Student: What surface does this antibody Fv cover on its target, a sigma-70 family RNA polymerase sigma factor from Brevibacillus?

The target sequence is MTKRKLPPAKAWLEREIADWNTTTFTEYLRDRHAELYGLPYVPARGWRSEQGMIKRMIDEHGTEVVKRFIDGCFRKYKPTRQYPTLTFTFMYTYMRARVLAMVLREEKRVAAEENVLSGDDLAEWL

The starting Fv is VH: EVQLVESGGGLVQPGGSLRLSCAASGFTFSTYDMNWVRQAPGKGLEWVSYIFYSGDLIYYADSVKGRFTISRDNAKNSLYLQMNSLRAEDTAVYYCAREHYDPEKGLQLPLFLYWGQGTLVTVSS VL: DIVMTQSPLSLPVTPGEPASISCRSSQSLLGGDGKSVLDWYLQKPGQSPQLLIYLASNRASGVPDRFSGSGSGTDFTLKISRVEAEDVGVYYCMQSNLKSTFGQGTRLEIK

Predicted starting complex, target first:
Amino acid sequence: MTKRKLPPAKAWLEREIADWNTTTFTEYLRDRHAELYGLPYVPARGWRSEQGMIKRMIDEHGTEVVKRFIDGCFRKYKPTRQYPTLTFTFMYTYMRARVLAMVLREEKRVAAEENVLSGDDLAEWL
Amino acid sequence: EVQLVESGGGLVQPGGSLRLSCAASGFTFSTYDMNWVRQAPGKGLEWVSYIFYSGDLIYYADSVKGRFTISRDNAKNSLYLQMNSLRAEDTAVYYCAREHYDPEKGLQLPLFLYWGQGTLVTVSS
Amino acid sequence: DIVMTQSPLSLPVTPGEPASISCRSSQSLLGGDGKSVLDWYLQKPGQSPQLLIYLASNRASGVPDRFSGSGSGTDFTLKISRVEAEDVGVYYCMQSNLKSTFGQGTRLEIK
Repeated sequence: MTKRKLPPAKAWLEREIADWNTTTFTEYLRDRHAELYGLPYVPARGWRSEQGMIKRMIDEHGTEVVKRFIDGCFRKYKPTRQYPTLTFTFMYTYMRARVLAMVLREEKRVAAEENVLSGDDLAEWL
Repeated sequence: EVQLVESGGGLVQPGGSLRLSCAASGFTFSTYDMNWVRQAPGKGLEWVSYIFYSGDLIYYADSVKGRFTISRDNAKNSLYLQMNSLRAEDTAVYYCAREHYDPEKGLQLPLFLYWGQGTLVTVSS
Repeated sequence: DIVMTQSPLSLPVTPGEPASISCRSSQSLLGGDGKSVLDWYLQKPGQSPQLLIYLASNRASGVPDRFSGSGSGTDFTLKISRVEAEDVGVYYCMQSNLKSTFGQGTRLEIK
């Protein structure tokens, strides 16, 4: 099997989504978090734990679903004083049931599902 | 019952090579990340290497990087450590350890709840 | 890499008395959710290590409540409120961001 040459794994802007790996997603999370919150990304349980959860999700759903899931989580999460930023551990543990279902439904049909995940919804989950 | 059994230890001269094996049973080996941890006689624990459940992400301690190669064969429920260019400071009991994973919650923590009994590697002239 | 430093390295204790073990990391272990990713293991004589405490303060299943962990960021403490003979062994702190790093170990012995 001959591998084609790819942009560096961290260069998510230059890589096709089909070629994203855990390193690509890690850098994506870091950059999107900094853009949204103006703070460095710090994983909740260390990078090894978060990379493991990302990889398992890639293996189950593919990279495109994982990216849409991450994007949906960032879009729907409303920071609160108690929980001012978002990590992948929180996305995977507490937002997955709702946001992933929305992503998968959207792939199968056109209708946009109205959904808002907020700090109030977060507190209710906790 | 979760079991991890290391083998392949022995006496080897400096510069030599050994291949350690860890046979896993009592769980779905292919879903768990795995680690090697060593302990020199009378000394403390030193983490050696980590491998993803799928085998495609690997980390090494700086002390072994470039000399040791971790691998796994999920079809054989086996973890391996190929040790090359061995040195006296590599003398230790080598443990394999299973990293925690909760498939219901999808939570993965770098915790070692299950360890083998270890295999002794002695590097001596 | 993150260096983990324990003190004391040797801890003789009279049964029934408290014991305290310190662990310091060269970098903050504070995670993005405010919890510190620091674990404690015990290796009893002749045995493989066993998990005692995870995320600085959570006892693993089956660990007696006389064991407690505290601290945050770079400074952590394991306490045993009343040492029993079965607590003899070597205690290690460990961090696992990307790589795992153990402290040097603290040997707890009965006087």

Tutor: It covers a loop and adjoining helix rich in positive charge, including target Arg45, Arg48, Lys55 and Arg56. Numbering runs sequentially along each chain. All structures and binding effects here are model predictions, and experiments might disagree.

Student: Heavy-chain Glu99 forms a salt bridge with target Arg48, which light-chain Ser96 grazes. What about Glu99 to Asp with Ser96 to Leu?

Tutor: The modelled interaction gets weaker. The bridge survives and the leucine packs against Arg48, whose hydrogen bond shifts from light-chain Ser100 to heavy-chain Asn35. Either substitution could be disturbing the arginine's fit.

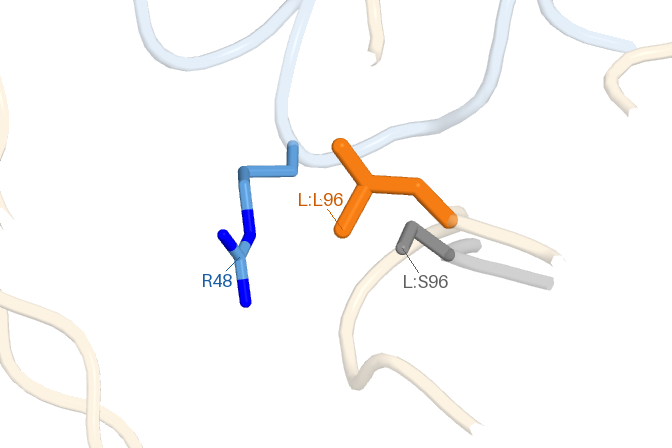
Light-chain Ser96 to Leu near Arg48, with the old side chain gray, the new one orange and target residues blue. Here and below, any dashes link polar atoms that lie close in one sampled model; only those that persist from model to model count as bonds in the text.

Student: Light-chain Val37 rests against target Arg45. Suppose we combine Val37 to Glu with light-chain Ser96 to His, beside target Arg48?

Tutor: The calculation strongly disfavors this design and finds no reliable binding arrangement. Glutamate might seem suited to arginine, but burying its charge or accommodating histidine could be costly.

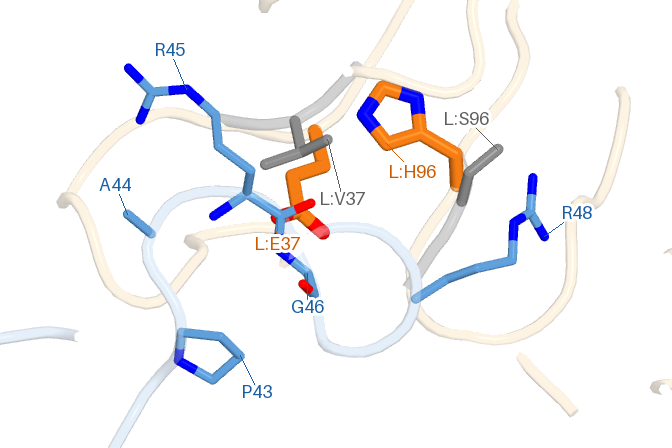
Light-chain Val37 to Glu and Ser96 to His, overlaid on the earlier pose near target Arg45 and Arg48.

Student: Light-chain Leu55 contacts target Arg45, and light-chain Ser100 hydrogen-bonds to target Arg48. How do Leu55 to Arg and Ser100 to Tyr fare?

Tutor: The predicted effect is strongly negative, leaving the pose uncertain. Charge repulsion near Arg45 and crowding near Arg48 are both plausible.

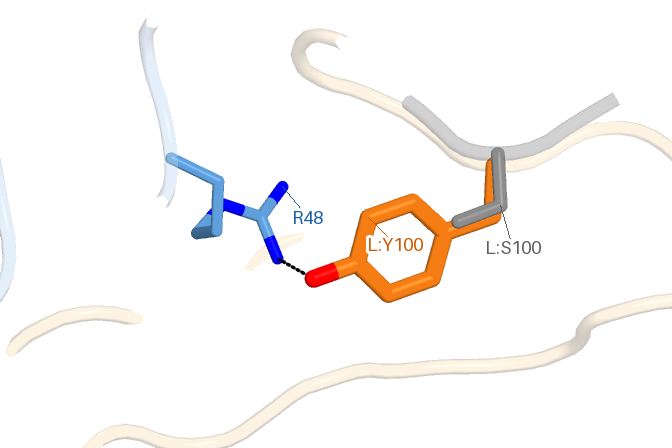
Light-chain Ser100 to Tyr beside target Arg48.

Student: Heavy-chain Phe52 lies against target Gln51, Gly52 and Lys55, while light-chain Lys35 sits near the like-charged target Arg45. What of Phe52 to Gln with Lys35 to Asp?

Tutor: The modelled interaction gets much weaker, with no dependable pose. Losing nonpolar packing may outweigh any relief of repulsion, though the aspartate could itself be unsuitable.

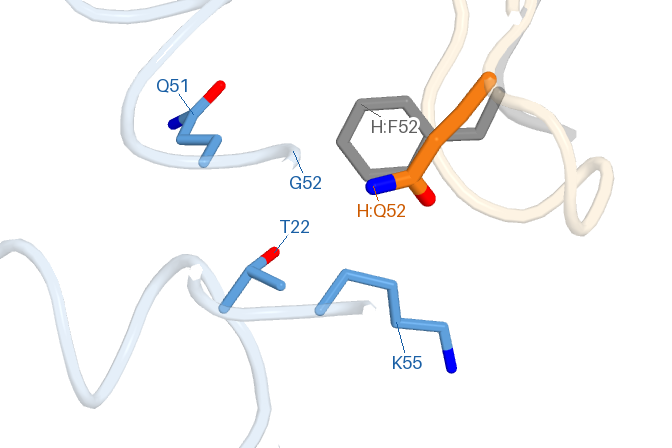
Heavy-chain Phe52 to Gln, overlaid on the earlier pose near target Gln51, Gly52 and Lys55.

Student: Light-chain Gly32 shares a backbone hydrogen bond with target Pro43. What about Gly32 to Trp, with light-chain Ser100 to Tyr at the target Arg48 contact?

Tutor: That pair is predicted to be very harmful, and its placement is unresolved. Both add bulk where small residues make hydrogen bonds. Tyrosine now features in two poor designs, but never alone.

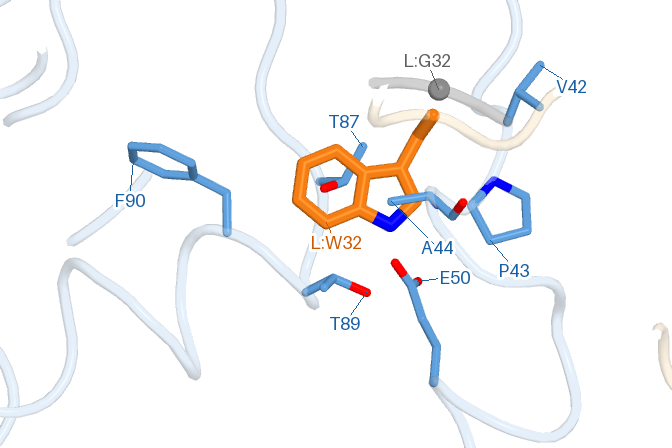
Light-chain Gly32 to Trp, overlaid on the earlier pose near target Val42, Pro43 and Ala44.

Student: And light-chain Lys35 to Thr, removing the positive charge near target Arg45?

Tutor: It is predicted to be harmless, without a gain, so the starting design remains the running best. Threonine only brushes target Ala44 and Arg45, and heavy-chain Lys105 loses its backbone bond to target Arg96. The repulsion probably costs little.

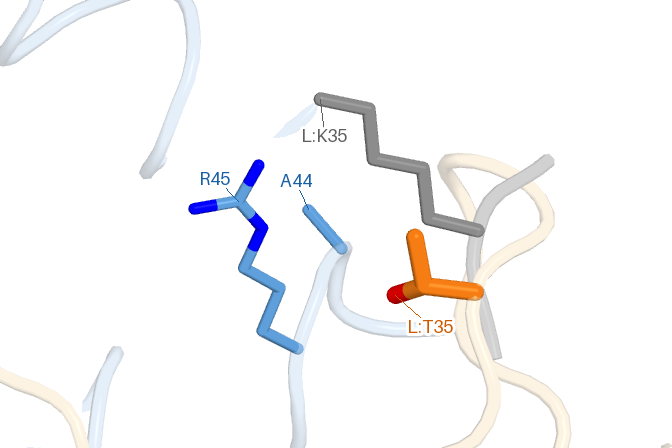
Light-chain Lys35 to Thr beside target Ala44 and Arg45.

Student: Light-chain Gly31 skims target Val42, Pro43 and Ala44. What does Gly31 to Ala do?

Tutor: The calculation disfavors it. Alanine adds packing against target Ala44, so contacts don't explain the loss. Perhaps this binder loop needs glycine's backbone freedom.

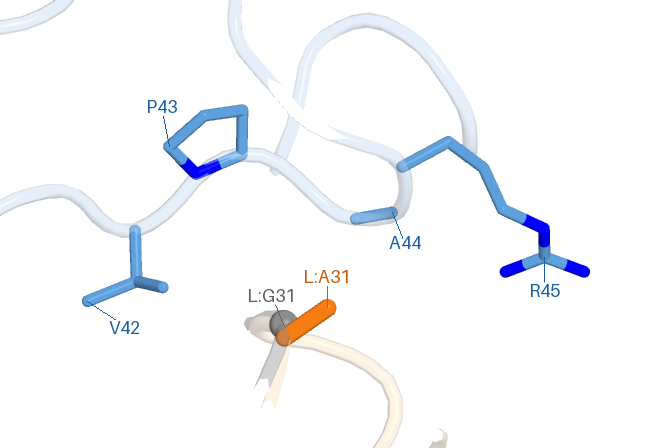
Light-chain Gly31 to Ala beside target Val42, Pro43, Ala44 and Arg45.

Student: Heavy-chain Tyr53 touches target Lys55 and Arg56 and hydrogen-bonds to target Asp59. Heavy-chain Asp56 pairs with that lysine. What about Tyr53 to Lys plus Asp56 to Arg?

Tutor: The predicted effect is heavily negative, and no credible pose emerges. The pair removes a salt-bridge partner and brings positive charges to a positive surface, which likely causes repulsion.

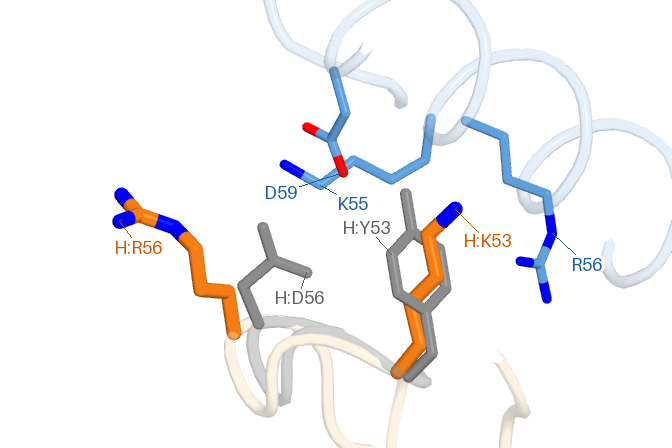
Heavy-chain Tyr53 to Lys and Asp56 to Arg, overlaid on the earlier pose near target Lys55, Arg56 and Asp59.

Student: Heavy-chain Gly106 lightly contacts target Met53, Tyr92 and Arg96. How does Gly106 to Phe fare?

Tutor: The modelled interaction gets stronger, making this the running best. The ring packs against Tyr92 and Arg96, probably filling space glycine left empty. Aromatic faces suit both tyrosine rings and arginine's flat, charged end.

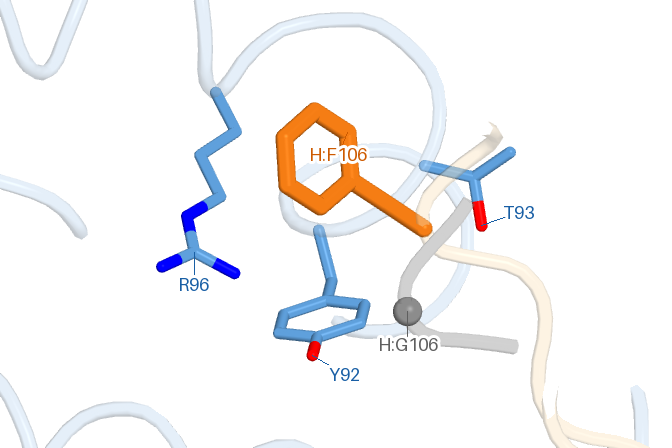
Heavy-chain Gly106 to Phe beside target Tyr92, Thr93 and Arg96.

Student: Heavy-chain Gln108 hydrogen-bonds to target Arg56 and, through its backbone, to target Ser49. With Phe106 in place, what about Gln108 to Ile?

Tutor: It is predicted to be harmful. Isoleucine keeps the backbone bond and contacts target Ser49, Met53 and Arg56, but loses the Arg56 hydrogen bond. A backbone bond between light-chain Asn97 and target Trp47 also goes. In this setting, packing apparently doesn't compensate.

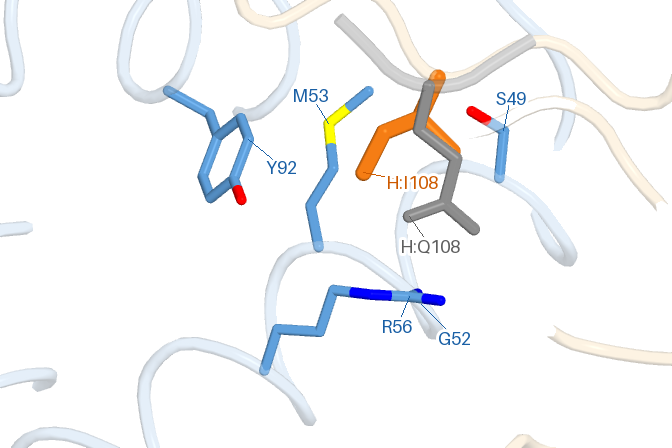
Heavy-chain Gln108 to Ile among target Ser49, Gly52, Met53 and Arg56.

Student: Heavy-chain Tyr50 leans on target Arg48. What happens with Tyr50 to Phe?

Tutor: The predicted effect is neutral, and the running best keeps tyrosine. Phenylalanine makes the same contact, suggesting the hydroxyl contributes little.

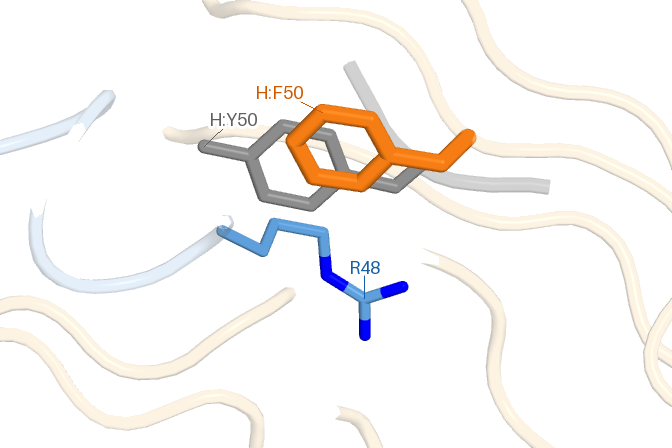
Heavy-chain Tyr50 to Phe beside target Arg48.

Student: Heavy-chain Ser54 just reaches target Lys55 and Asp59. And Ser54 to Gln?

Tutor: The modelled interaction weakens. Glutamine packs against Asp59, which doesn't explain the result. Restraining a longer side chain may cost more than the contact returns.

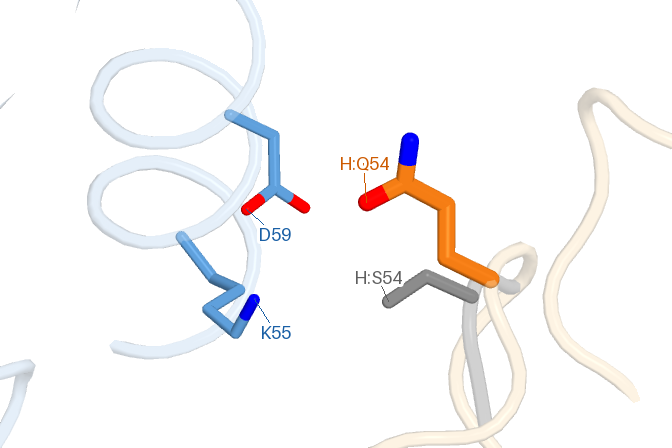
Heavy-chain Ser54 to Gln beside target Lys55 and Asp59.

Student: Heavy-chain Tyr53 now rests on target Arg56 and hydrogen-bonds to target Asp59. What about Tyr53 to Ala?

Tutor: The modelled interaction is about unchanged, so tyrosine stays. Alanine scarcely reaches Arg56 and loses the Asp59 bond, while light-chain Gly32 gains a backbone bond to target Ala44. Either that compensates, or the tyrosine matters less than its contacts suggest.

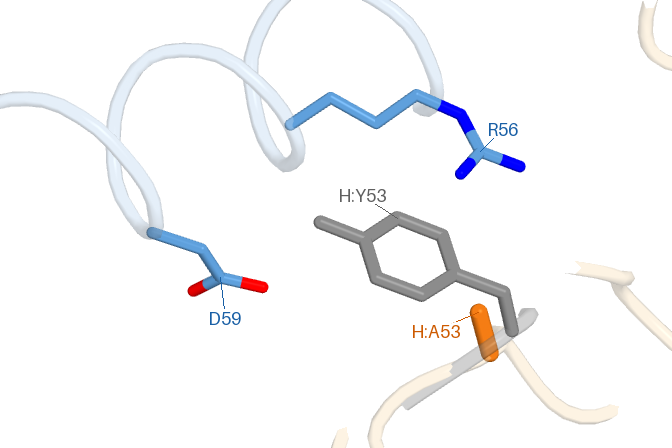
Heavy-chain Tyr53 to Ala near target Arg56 and Asp59.

Student: Heavy-chain Phe52 currently covers target Gly52 and Lys55. How about Phe52 to Leu?

Tutor: The calculation favors it, and Leu52 joins Phe106 in the running best. Leucine packs against Lys55, and heavy-chain Tyr53 gains hydrogen bonds to the target backbone at Lys55 and Arg56, although the light-chain Asn97 backbone bond to target Trp47 disappears. A smaller, still nonpolar side chain may let the loop settle closer.

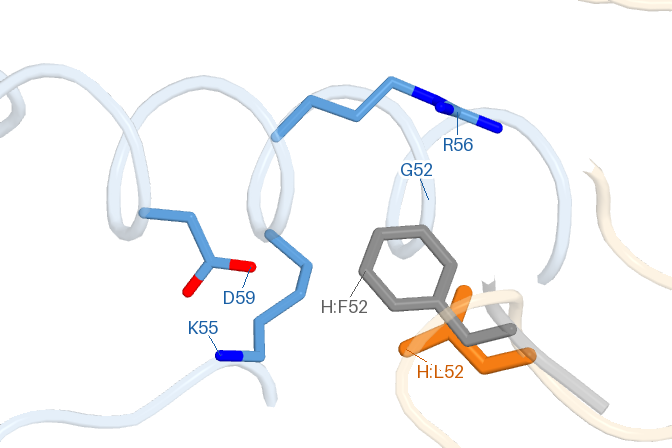
Heavy-chain Phe52 to Leu near target Gly52, Lys55, Arg56 and Asp59.

Student: Heavy-chain Phe106 contacts target Tyr92 and Arg96, with a backbone bond to target Thr93. What does Phe106 to Trp do?

Tutor: It is predicted to be harmless but no more helpful, so phenylalanine stays. Tryptophan keeps the same contacts, suggesting one ring is enough.

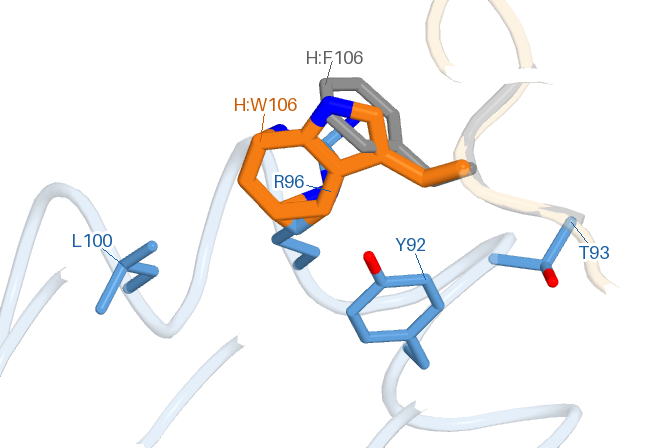
Heavy-chain Phe106 to Trp beside target Tyr92, Thr93 and Arg96.

Student: Heavy-chain Tyr50 rests on target Arg48, while heavy-chain Gln108 now touches target Met53 and hydrogen-bonds to target Arg56. What about Tyr50 to Phe together with Gln108 to Ile?

Tutor: The predicted effect is positive, and both enter the running best. Phenylalanine keeps the Arg48 contact, and isoleucine packs against target Ser49, Gly52, Met53 and Arg56. Light-chain Asp33 gains contact with target Tyr83, while heavy-chain Tyr53 loses its new bonds to the target backbone. Neither substitution helped alone, but that was before heavy-chain Leu52. The pairing or that changed background may allow a better fit.

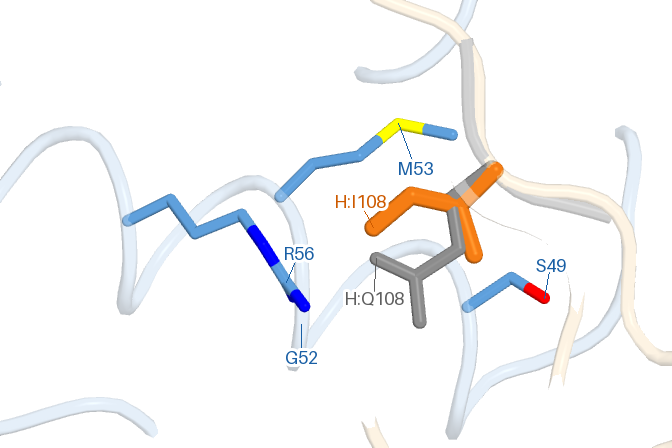
Heavy-chain Gln108 to Ile against target Ser49, Gly52, Met53 and Arg56.

Student: Which design is best overall?

Tutor: That last one, carrying heavy-chain Tyr50 to Phe, Phe52 to Leu, Gly106 to Phe and Gln108 to Ile. Its modelled interaction is much stronger than the starting design's, and its pose is confidently predicted.

Its sequence is VH: EVQLVESGGGLVQPGGSLRLSCAASGFTFSTYDMNWVRQAPGKGLEWVSFILYSGDLIYYADSVKGRFTISRDNAKNSLYLQMNSLRAEDTAVYYCAREHYDPEKFLILPLFLYWGQGTLVTVSS VL: DIVMTQSPLSLPVTPGEPASISCRSSQSLLGGDGKSVLDWYLQKPGQSPQLLIYLASNRASGVPDRFSGSGSGTDFTLKISRVEAEDVGVYYCMQSNLKSTFGQGTRLEIK

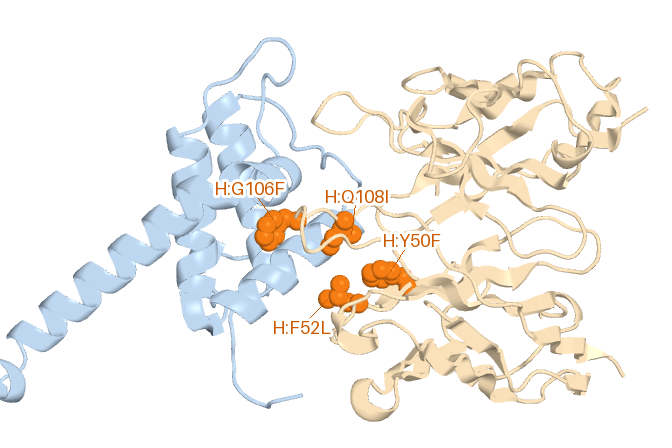
The whole final complex, with the target pale blue, the binder pale orange and side chains that differ from the start as orange spheres.

Student: So what does this target want from a binder?

Tutor: The predictions favor acidic partners for its positive residues: light-chain Asp33 for Arg45, heavy-chain Glu99 for Arg48, heavy-chain Asp56 for Lys55 and heavy-chain Asp33 for Arg56. Nonpolar packing surrounds these bridges, including light-chain Val37 and Leu55 against target Arg45.

On the heavy chain, they favor an aromatic at 106 against target Tyr92 and Arg96, leucine at 52 and a small residue at 54. Isoleucine at 108 is favored only in the design that also has Phe50 and Leu52. On the light chain, they favor keeping Gly31 and, less certainly because the evidence comes from paired substitutions, small residues at 32, 96 and 100. Avoid adding positive charge opposite the target's basic residues, swapping nonpolar contacts for polar ones, or assuming that extra contact means stronger predicted binding.